User: What chemical problem does this site pose? The target is a HicA family toxin of a type II toxin-antitoxin system, from unclassified Planctomycetota, and the binder is a nanobody.

Target sequence, possibly a single domain: MAERVPFGLVLELLESHGWRLQRIVQPYRIFTKGRELPILIPVEDKMVSTVYVDKIERILRTEGESE

Starting nanobody: QVQLQESGGGLVQAGGSLRLSCAASGGTLSDYVMAWFRQAPGKAREFAAGIWWDVGVTDYEDSVKGRFTISRDNAKNTMYLQMNSLKPEDTAVYYCAAEDPGDHDVIILTSSLAYWGKGTQVTVSS

This is the structural model for those sequences.
Amino acid sequence: MAERVPFGLVLELLESHGWRLQRIVQPYRIFTKGRELPILIPVEDKMVSTVYVDKIERILRTEGESE
Amino acid sequence: QVQLQESGGGLVQAGGSLRLSCAASGGTLSDYVMAWFRQAPGKAREFAAGIWWDVGVTDYEDSVKGRFTISRDNAKNTMYLQMNSLKPEDTAVYYCAAEDPGDHDVIILTSSLAYWGKGTQVTVSS
């Protein structure tokens, strides 16, 4: 069974770091923050695979270390 | 080792059109993420348009959406940015950029664009 988390939790995580859900292009939710390259997150059945959650966390950690 | 070179910039009156080119050499254009960024005088460089080739998605910064279109010609190893209905606010240096294919992951969380062109100036007069 693939490990997945509810999209609502991913949304809260991204919003807490200043990312905003800008657009939906199924199956992707497109998040933007300022002038950065957008983040595309595939959502299926209102769930997000933990593979993508792990990558999102890496991006958010890197933001805290540089820029 | 891929090198990117932009061309097609110049001076144009408001309402006009330009097509920018981003030609690749020393390798092929990335099959993953490529993007156009722009930097207006005295401002930070900002995302303008992007294409996520492997997932078939394009996205545009809000102020250019509907006016700019990103495309690609693999036979010429070139990515394009078609800019219509240009406004003075579009005045900037435009850069093309690409993800390193070796950094590509199964998805799309593109944390680095490794290759950047030197930029091409676009000046839109009123």

Reply: The site mixes oily and charged groups across strands, a loop and a helix. A binder has to cover the target's Leu37, Pro38, Ile39 and Leu40 while accommodating its Arg23, Arg35 and Lys55. All structures and binding outcomes here are computed predictions, with no experimental measurement behind them. Numbering runs sequentially along each chain, without an antibody scheme.

User: The first trial makes V57G/V106D in the nanobody. What happens?

Reply: Predicted affinity falls steeply, and the variant cannot be placed reliably on the target. In CDR2, Val57 rests against the target's Tyr28 and Leu40, while Val106 in CDR3 only grazes its Lys55. Glycine removes a hydrophobic side chain and aspartate adds a charge, but their effects cannot be separated. The starting design stays.

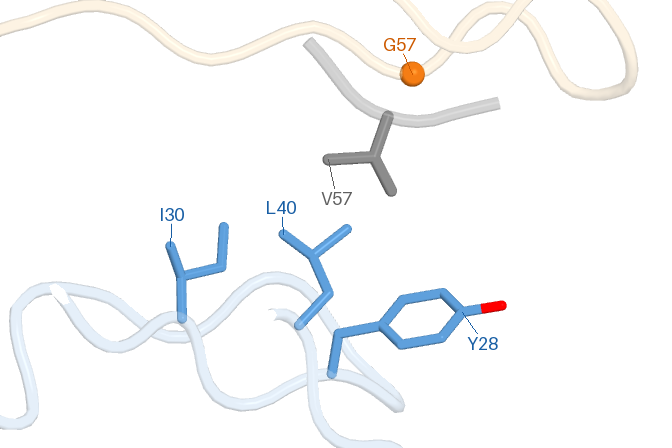
V57G laid onto the earlier pose near target Tyr28, Ile30 and Leu40, with the old side chain gray, the new one orange and target residues blue. These views use one predicted model apiece and draw its polar contacts as dashes; the text counts only contacts that most of the models share.

User: What about D59H, in CDR2?

Reply: It ranks far higher and becomes the best design so far. Asp59 forms a salt bridge with the target's Arg23 and touches its Ile30. Histidine hydrogen-bonds to Arg23 and lies against Arg23, Ile30 and Pro38, while CDR3 gains contacts with the target's Ile39, Leu40 and Ile59. A ring offering both a polar atom and a flat face plausibly suits this mixed patch better than a carboxylate.

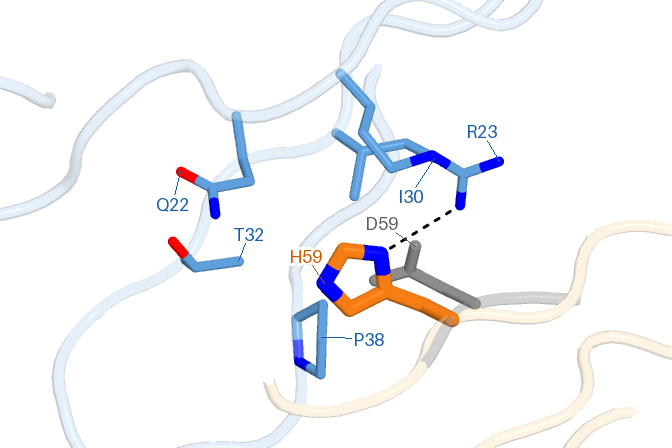
D59H beside target Arg23, Ile30 and Pro38.

User: And V55I, in the same loop?

Reply: Predicted affinity rises, so Ile55 is carried forward. Both side chains lean on the target's Tyr28. The extra carbon may cover more of that ring, but no new contact accounts for the gain.

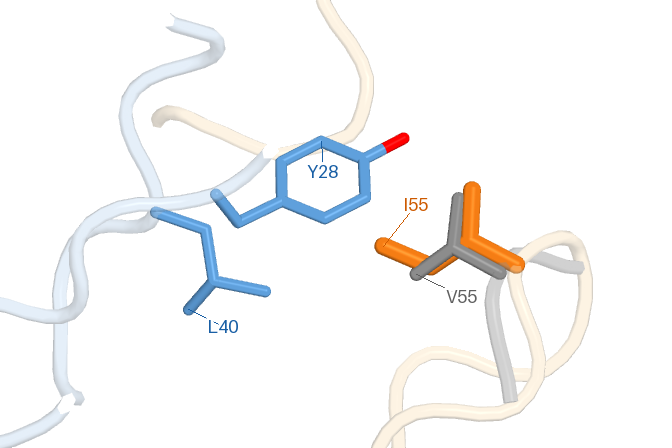
V55I near target Tyr28 and Leu40.

User: How does H59Q/L109F fare?

Reply: It is far inferior by the score and is dropped. Glutamine keeps the hydrogen bond to the target's Arg23 and the contact with Pro38, but no longer nestles against Arg23 or Ile30. In CDR3, Phe109 meets the target's Ile59 as leucine does, yet neighbouring Thr110 loses its hydrogen bonds to the target's Glu36 and Leu37 backbone. Either the missing histidine ring or the bulkier phenylalanine could be responsible.

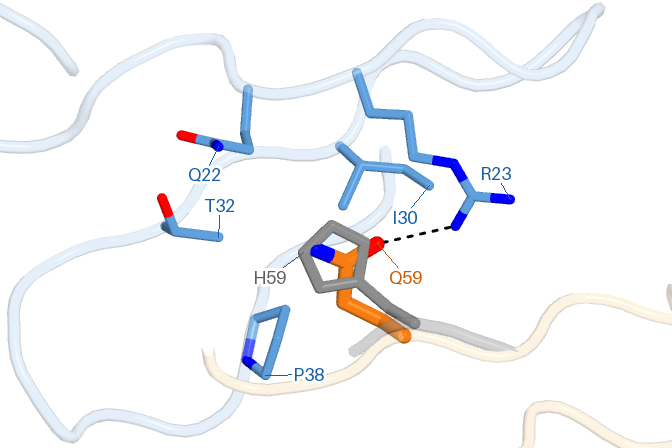
H59Q beside target Arg23, Ile30 and Pro38.

User: What does I107P/L109T do in CDR3?

Reply: The pair is expected to help, and both substitutions are kept. Ile107 reaches widely over the target's Ile39, Ile41 and helix. Proline retains Ile39, Tyr52 and Lys55, though it gives up a backbone hydrogen bond to Lys55. Thr109 adds the target's Ile39 to the existing Ile59 contact, and the binder's Val106 moves onto the target's Tyr52. A stiffer, reseated loop may explain the gain, but neither substitution can be credited alone.

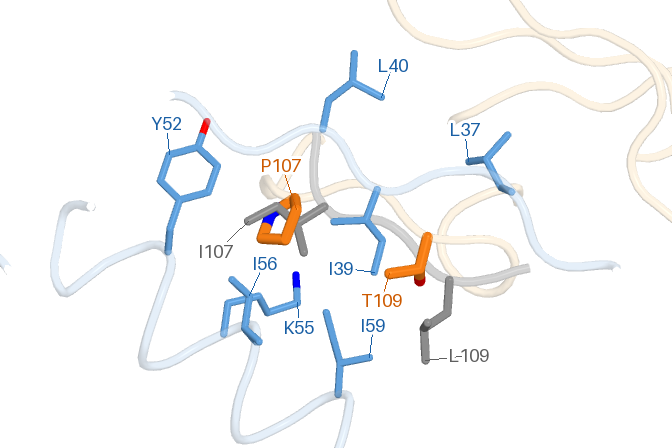
I107P/L109T among target Ile39, Tyr52, Lys55 and Ile59.

User: Suppose that threonine becomes glycine, T109G?

Reply: Predicted affinity is essentially unchanged, and Thr109 stays. Threonine sits against the target's Ile39 and Ile59, whereas glycine only brushes Leu37 and Ile59. The binder's Val106 also leaves the target's Tyr52. These contacts apparently contribute little here.

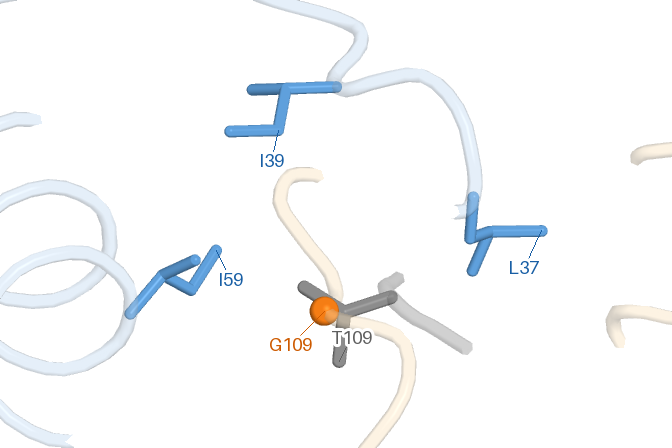
T109G near target Leu37, Ile39 and Ile59.

User: What comes of V106P/I108V?

Reply: Predicted affinity increases, making this the best design so far. Pro106 keeps valine's contact with the target's Tyr52 and adds a hydrogen bond from its backbone to Lys55. Val108 settles onto the target's Leu37, which isoleucine only skims. Consecutive prolines may hold CDR3 in a suitable shape, although the smaller residue at 108 could matter as much.

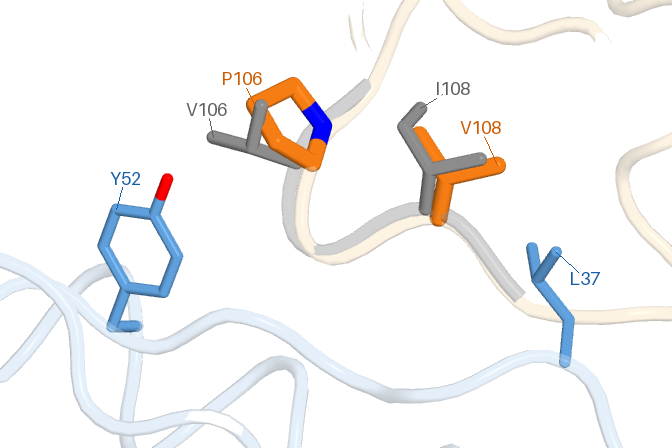
V106P/I108V with target Leu37 and Tyr52.

User: And L113K, further along CDR3?

Reply: It ranks far lower, with no dependable model of the complex, and is discarded. Leu113 lies against the target's Leu37, as do the binder's Phe47, Trp52 and Val108. Lysine probably fares badly because it brings a charge into this hydrophobic cluster.

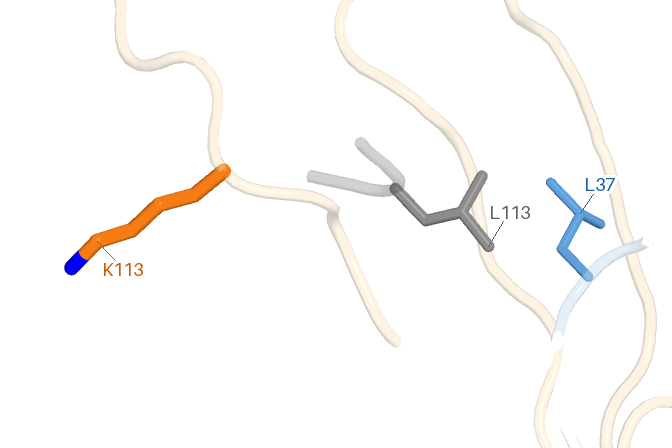
L113K laid onto the earlier pose beside target Leu37.

User: What is the outcome of A35G/D105Y?

Reply: Predicted affinity decreases sharply, so neither is kept. The binder's Ala35, in CDR1, makes glancing contact with the target's Leu37, and glycine makes no lasting contact. Tyr105 trades aspartate's salt bridge with the target's Lys55 for a backbone hydrogen bond to its Tyr52. Further away, the binder's His59 loses the target's Ile30. The missing charge pair is a plausible cause, but glycine could also loosen the nanobody's fold.

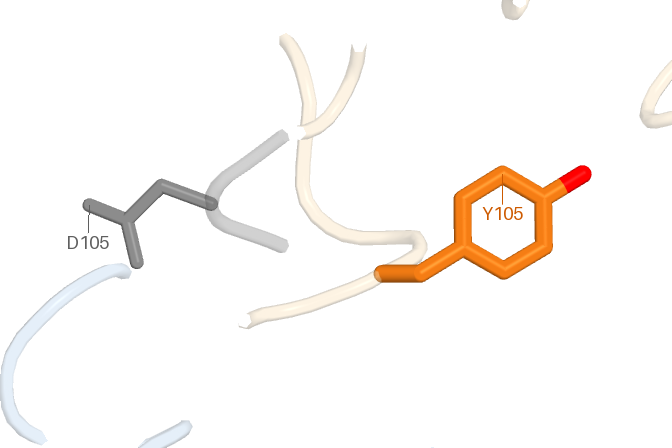
D105Y with the old binder laid onto the new pose, and no target residue close enough to be drawn.

User: How about V33M/L113I?

Reply: This pair is expected to hurt badly and is set aside. Met33, in CDR1, touches the target's Leu37 as valine does, but Ile113 hardly reaches it and the binder's Trp52 loses it. Hydrogen bonds to the target's Gln22 and Lys55 also disappear. Both replacements are hydrophobic, which suggests that shape matters around Leu37.

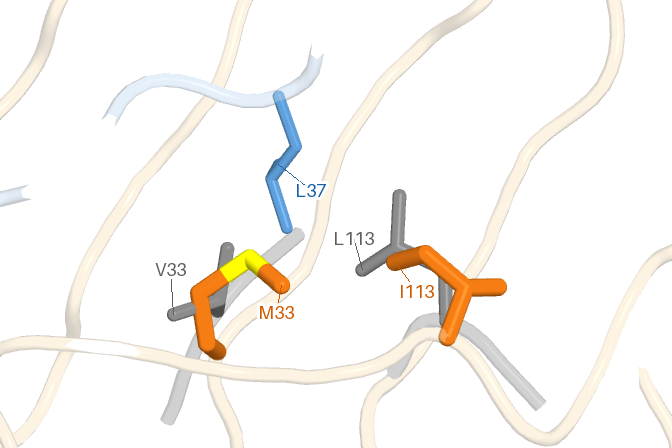
V33M/L113I around target Leu37.

User: What if position 55 goes back, with I55V?

Reply: The two designs rank about level, and Ile55 remains. Either residue contacts the target's Tyr28. Isoleucine's earlier advantage may depend on the rest of the design, or may be less robust than it first appears.

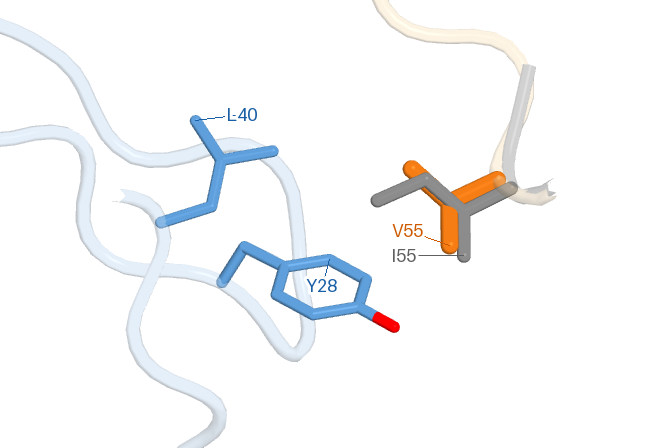
I55V near target Tyr28 and Leu40.

User: What does V33N do?

Reply: Predicted affinity falls a long way, so valine is retained. Asparagine fails to hold valine's contact with the target's Leu37. The binder's Pro107 also comes away from the target's Ile39 and Lys55, and its Asp62 loses a hydrogen bond to the target's Gln22. The amide may therefore disturb how the surrounding loops sit.

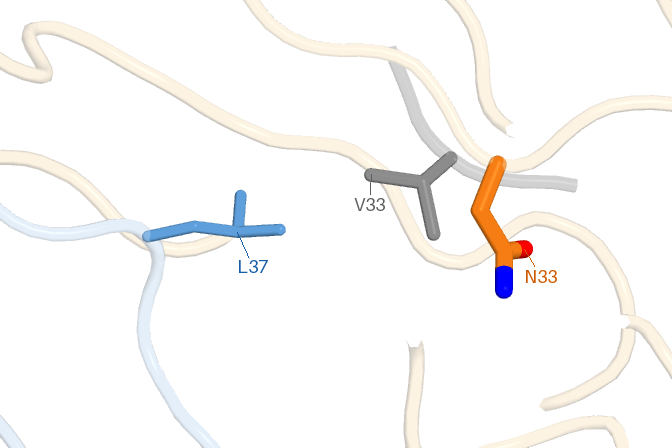
V33N beside target Leu37.

User: And T110I, in CDR3?

Reply: By the score it is much inferior, and Thr110 stays. Threonine hydrogen-bonds to the target's Glu36 and Leu37 backbone. Isoleucine has no hydroxyl and ends up against the helix, at the target's Lys55, Ile56 and Ile59, while the binder's Pro106 loses its hydrogen bond to Lys55. The hydroxyl seems to anchor CDR3 in a way that new hydrophobic contacts cannot replace.

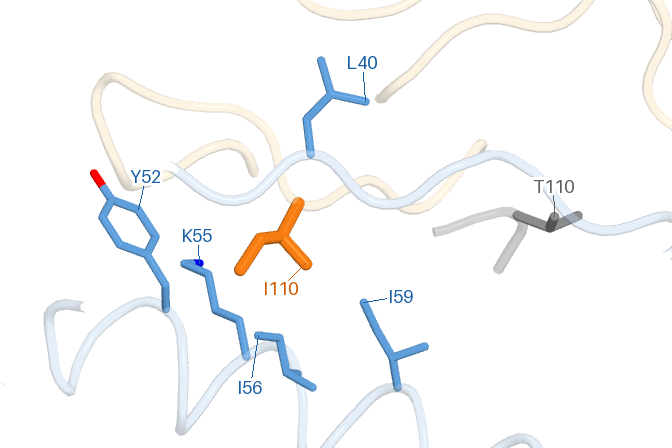
T110I with the old binder laid onto the new pose, near target Lys55, Ile56 and Ile59.

User: How does V33S compare?

Reply: Predicted affinity holds about steady, and the design keeps Val33. Serine, like asparagine, has no persistent contact with the target, yet the other contacts survive. So losing valine's touch on the target's Leu37 cannot by itself explain the asparagine result. Position 33 may mainly need a compact side chain.

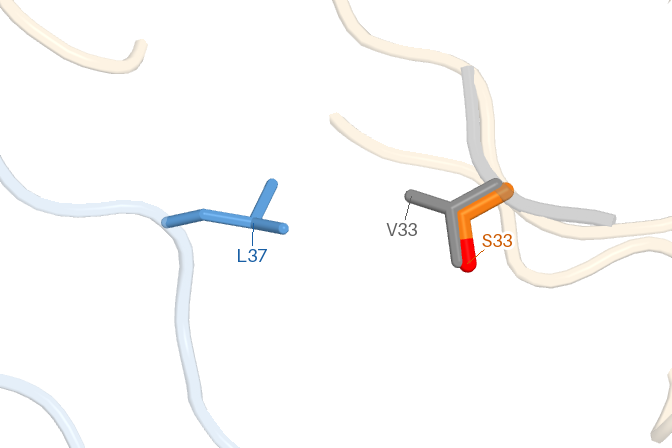
V33S beside target Leu37.

User: What follows from T58L/L113G?

Reply: The variant ranks much lower, has no credible bound arrangement, and is dropped. In CDR2, Thr58 hydrogen-bonds to the target's Arg23 through its backbone, which leucine could in principle also do. Gly113 removes a side chain that covers the target's Leu37. That looks the likelier cause, though this trial does not isolate it.

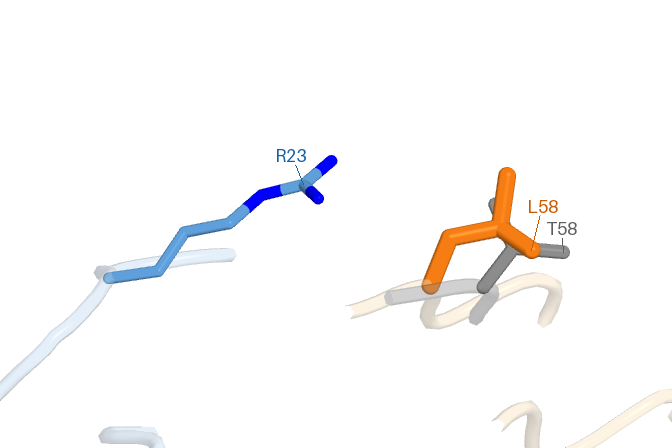
T58L near target Arg23.

User: What about W52V/H59V, both in CDR2?

Reply: Predicted affinity decreases greatly, and the binder's position becomes uncertain, so both rings stay. The binder's Trp52 spans the target's Leu37, Pro38 and Leu40, a surface probably too broad for valine. At 59, valine cannot supply histidine's side-chain hydrogen bonding toward the target's Arg23. Either loss could be decisive.

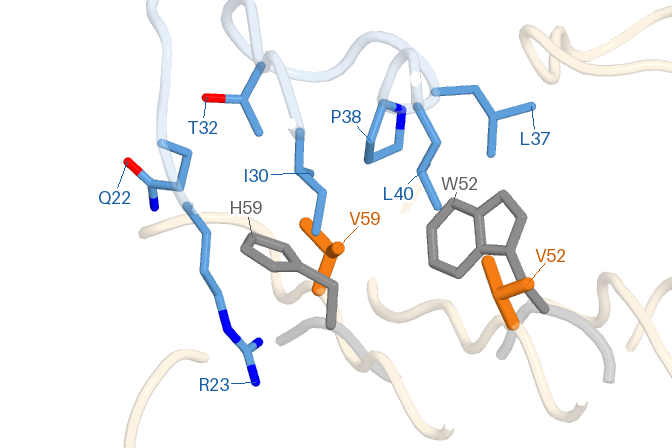
W52V/H59V with target Arg23, Ile30, Leu37, Pro38 and Leu40.

User: And T110R/L113V?

Reply: It is expected to hurt considerably and is not adopted. The nanobody shifts on the target, and Arg110 meets the target's Thr62 in place of threonine's hydrogen bonds to Glu36 and Leu37. Val113 scarcely reaches the target's Leu37, and the binder's Val33 and Trp52 lose it too. Although arginine might seem a natural partner for Glu36, no salt bridge forms between them.

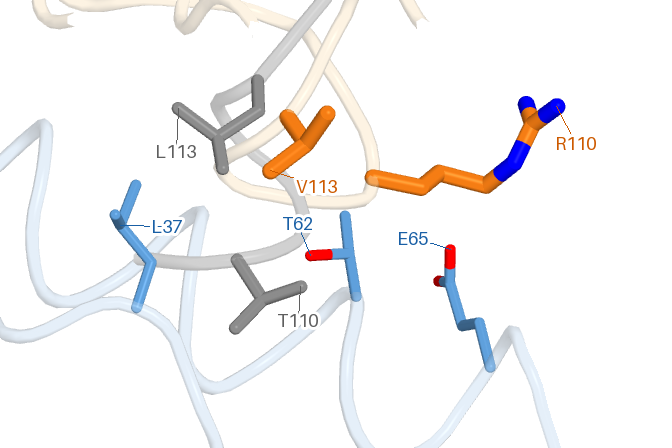
T110R/L113V with the old binder laid onto the new pose, showing target Leu37, Thr62 and Glu65.

User: How does H59V/L113Y turn out?

Reply: Predicted affinity falls heavily, no trustworthy complex emerges, and the pair is discarded. Valine removes the ring that engages the target's Arg23, Ile30 and Pro38. Tyrosine puts a larger, partly polar group where Leu113 meets the target's Leu37. The blame cannot be divided between them.

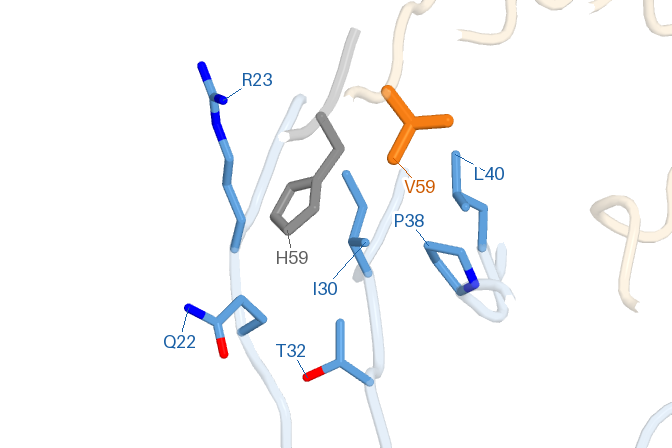
H59V near target Arg23, Ile30 and Pro38.

User: Which design is best overall?

Reply: The one carrying V55I/D59H/V106P/I107P/I108V/L109T. It ranks far higher than the start, and its interface is predicted with confidence.

Final nanobody: QVQLQESGGGLVQAGGSLRLSCAASGGTLSDYVMAWFRQAPGKAREFAAGIWWDIGVTHYEDSVKGRFTISRDNAKNTMYLQMNSLKPEDTAVYYCAAEDPGDHDPPVTTSSLAYWGKGTQVTVSS

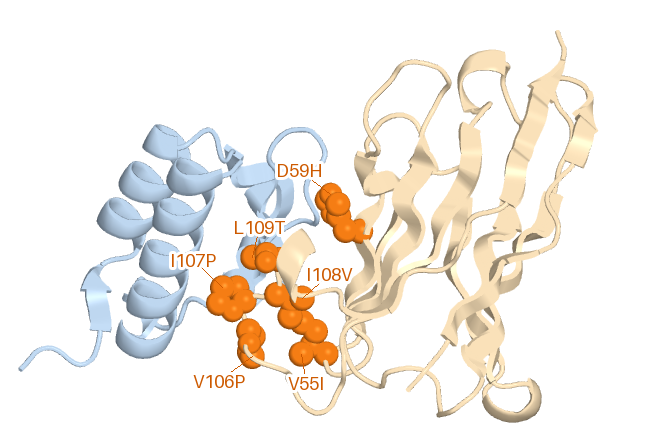
The whole final complex, with the target pale blue, the binder pale orange and side chains that differ from the start as orange spheres.

User: What does this target want from a binder?

Reply: The predictions favor a closely fitted hydrophobic enclosure for the target's Leu37, formed by the binder's Phe37, Phe47, Trp52, Val108 and Leu113. Every variant replacing Leu113 ranks far lower, although only lysine is tested alone.

Around that core, they favor histidine at binder position 59, for hydrogen bonding and ring contact at the target's Arg23, and threonine at 110, for hydrogen bonds to its Glu36 and Leu37 backbone. Prolines at 106 and 107 suit the target's helix, and Asp105 pairs with its Lys55, though the evidence for these comes from paired substitutions. The binder's Val57 covers the target's Leu40, and the Phe47 backbone hydrogen-bonds to that of the target's Arg35.

There is some freedom elsewhere in the binder: isoleucine or valine at 55, threonine or glycine at 109, and valine or serine at 33. The predictions argue against a positive charge at 113, asparagine at 33, exchanging the hydroxyl at 110 for hydrophobic bulk, and shrinking the rings at 52 and 59 together.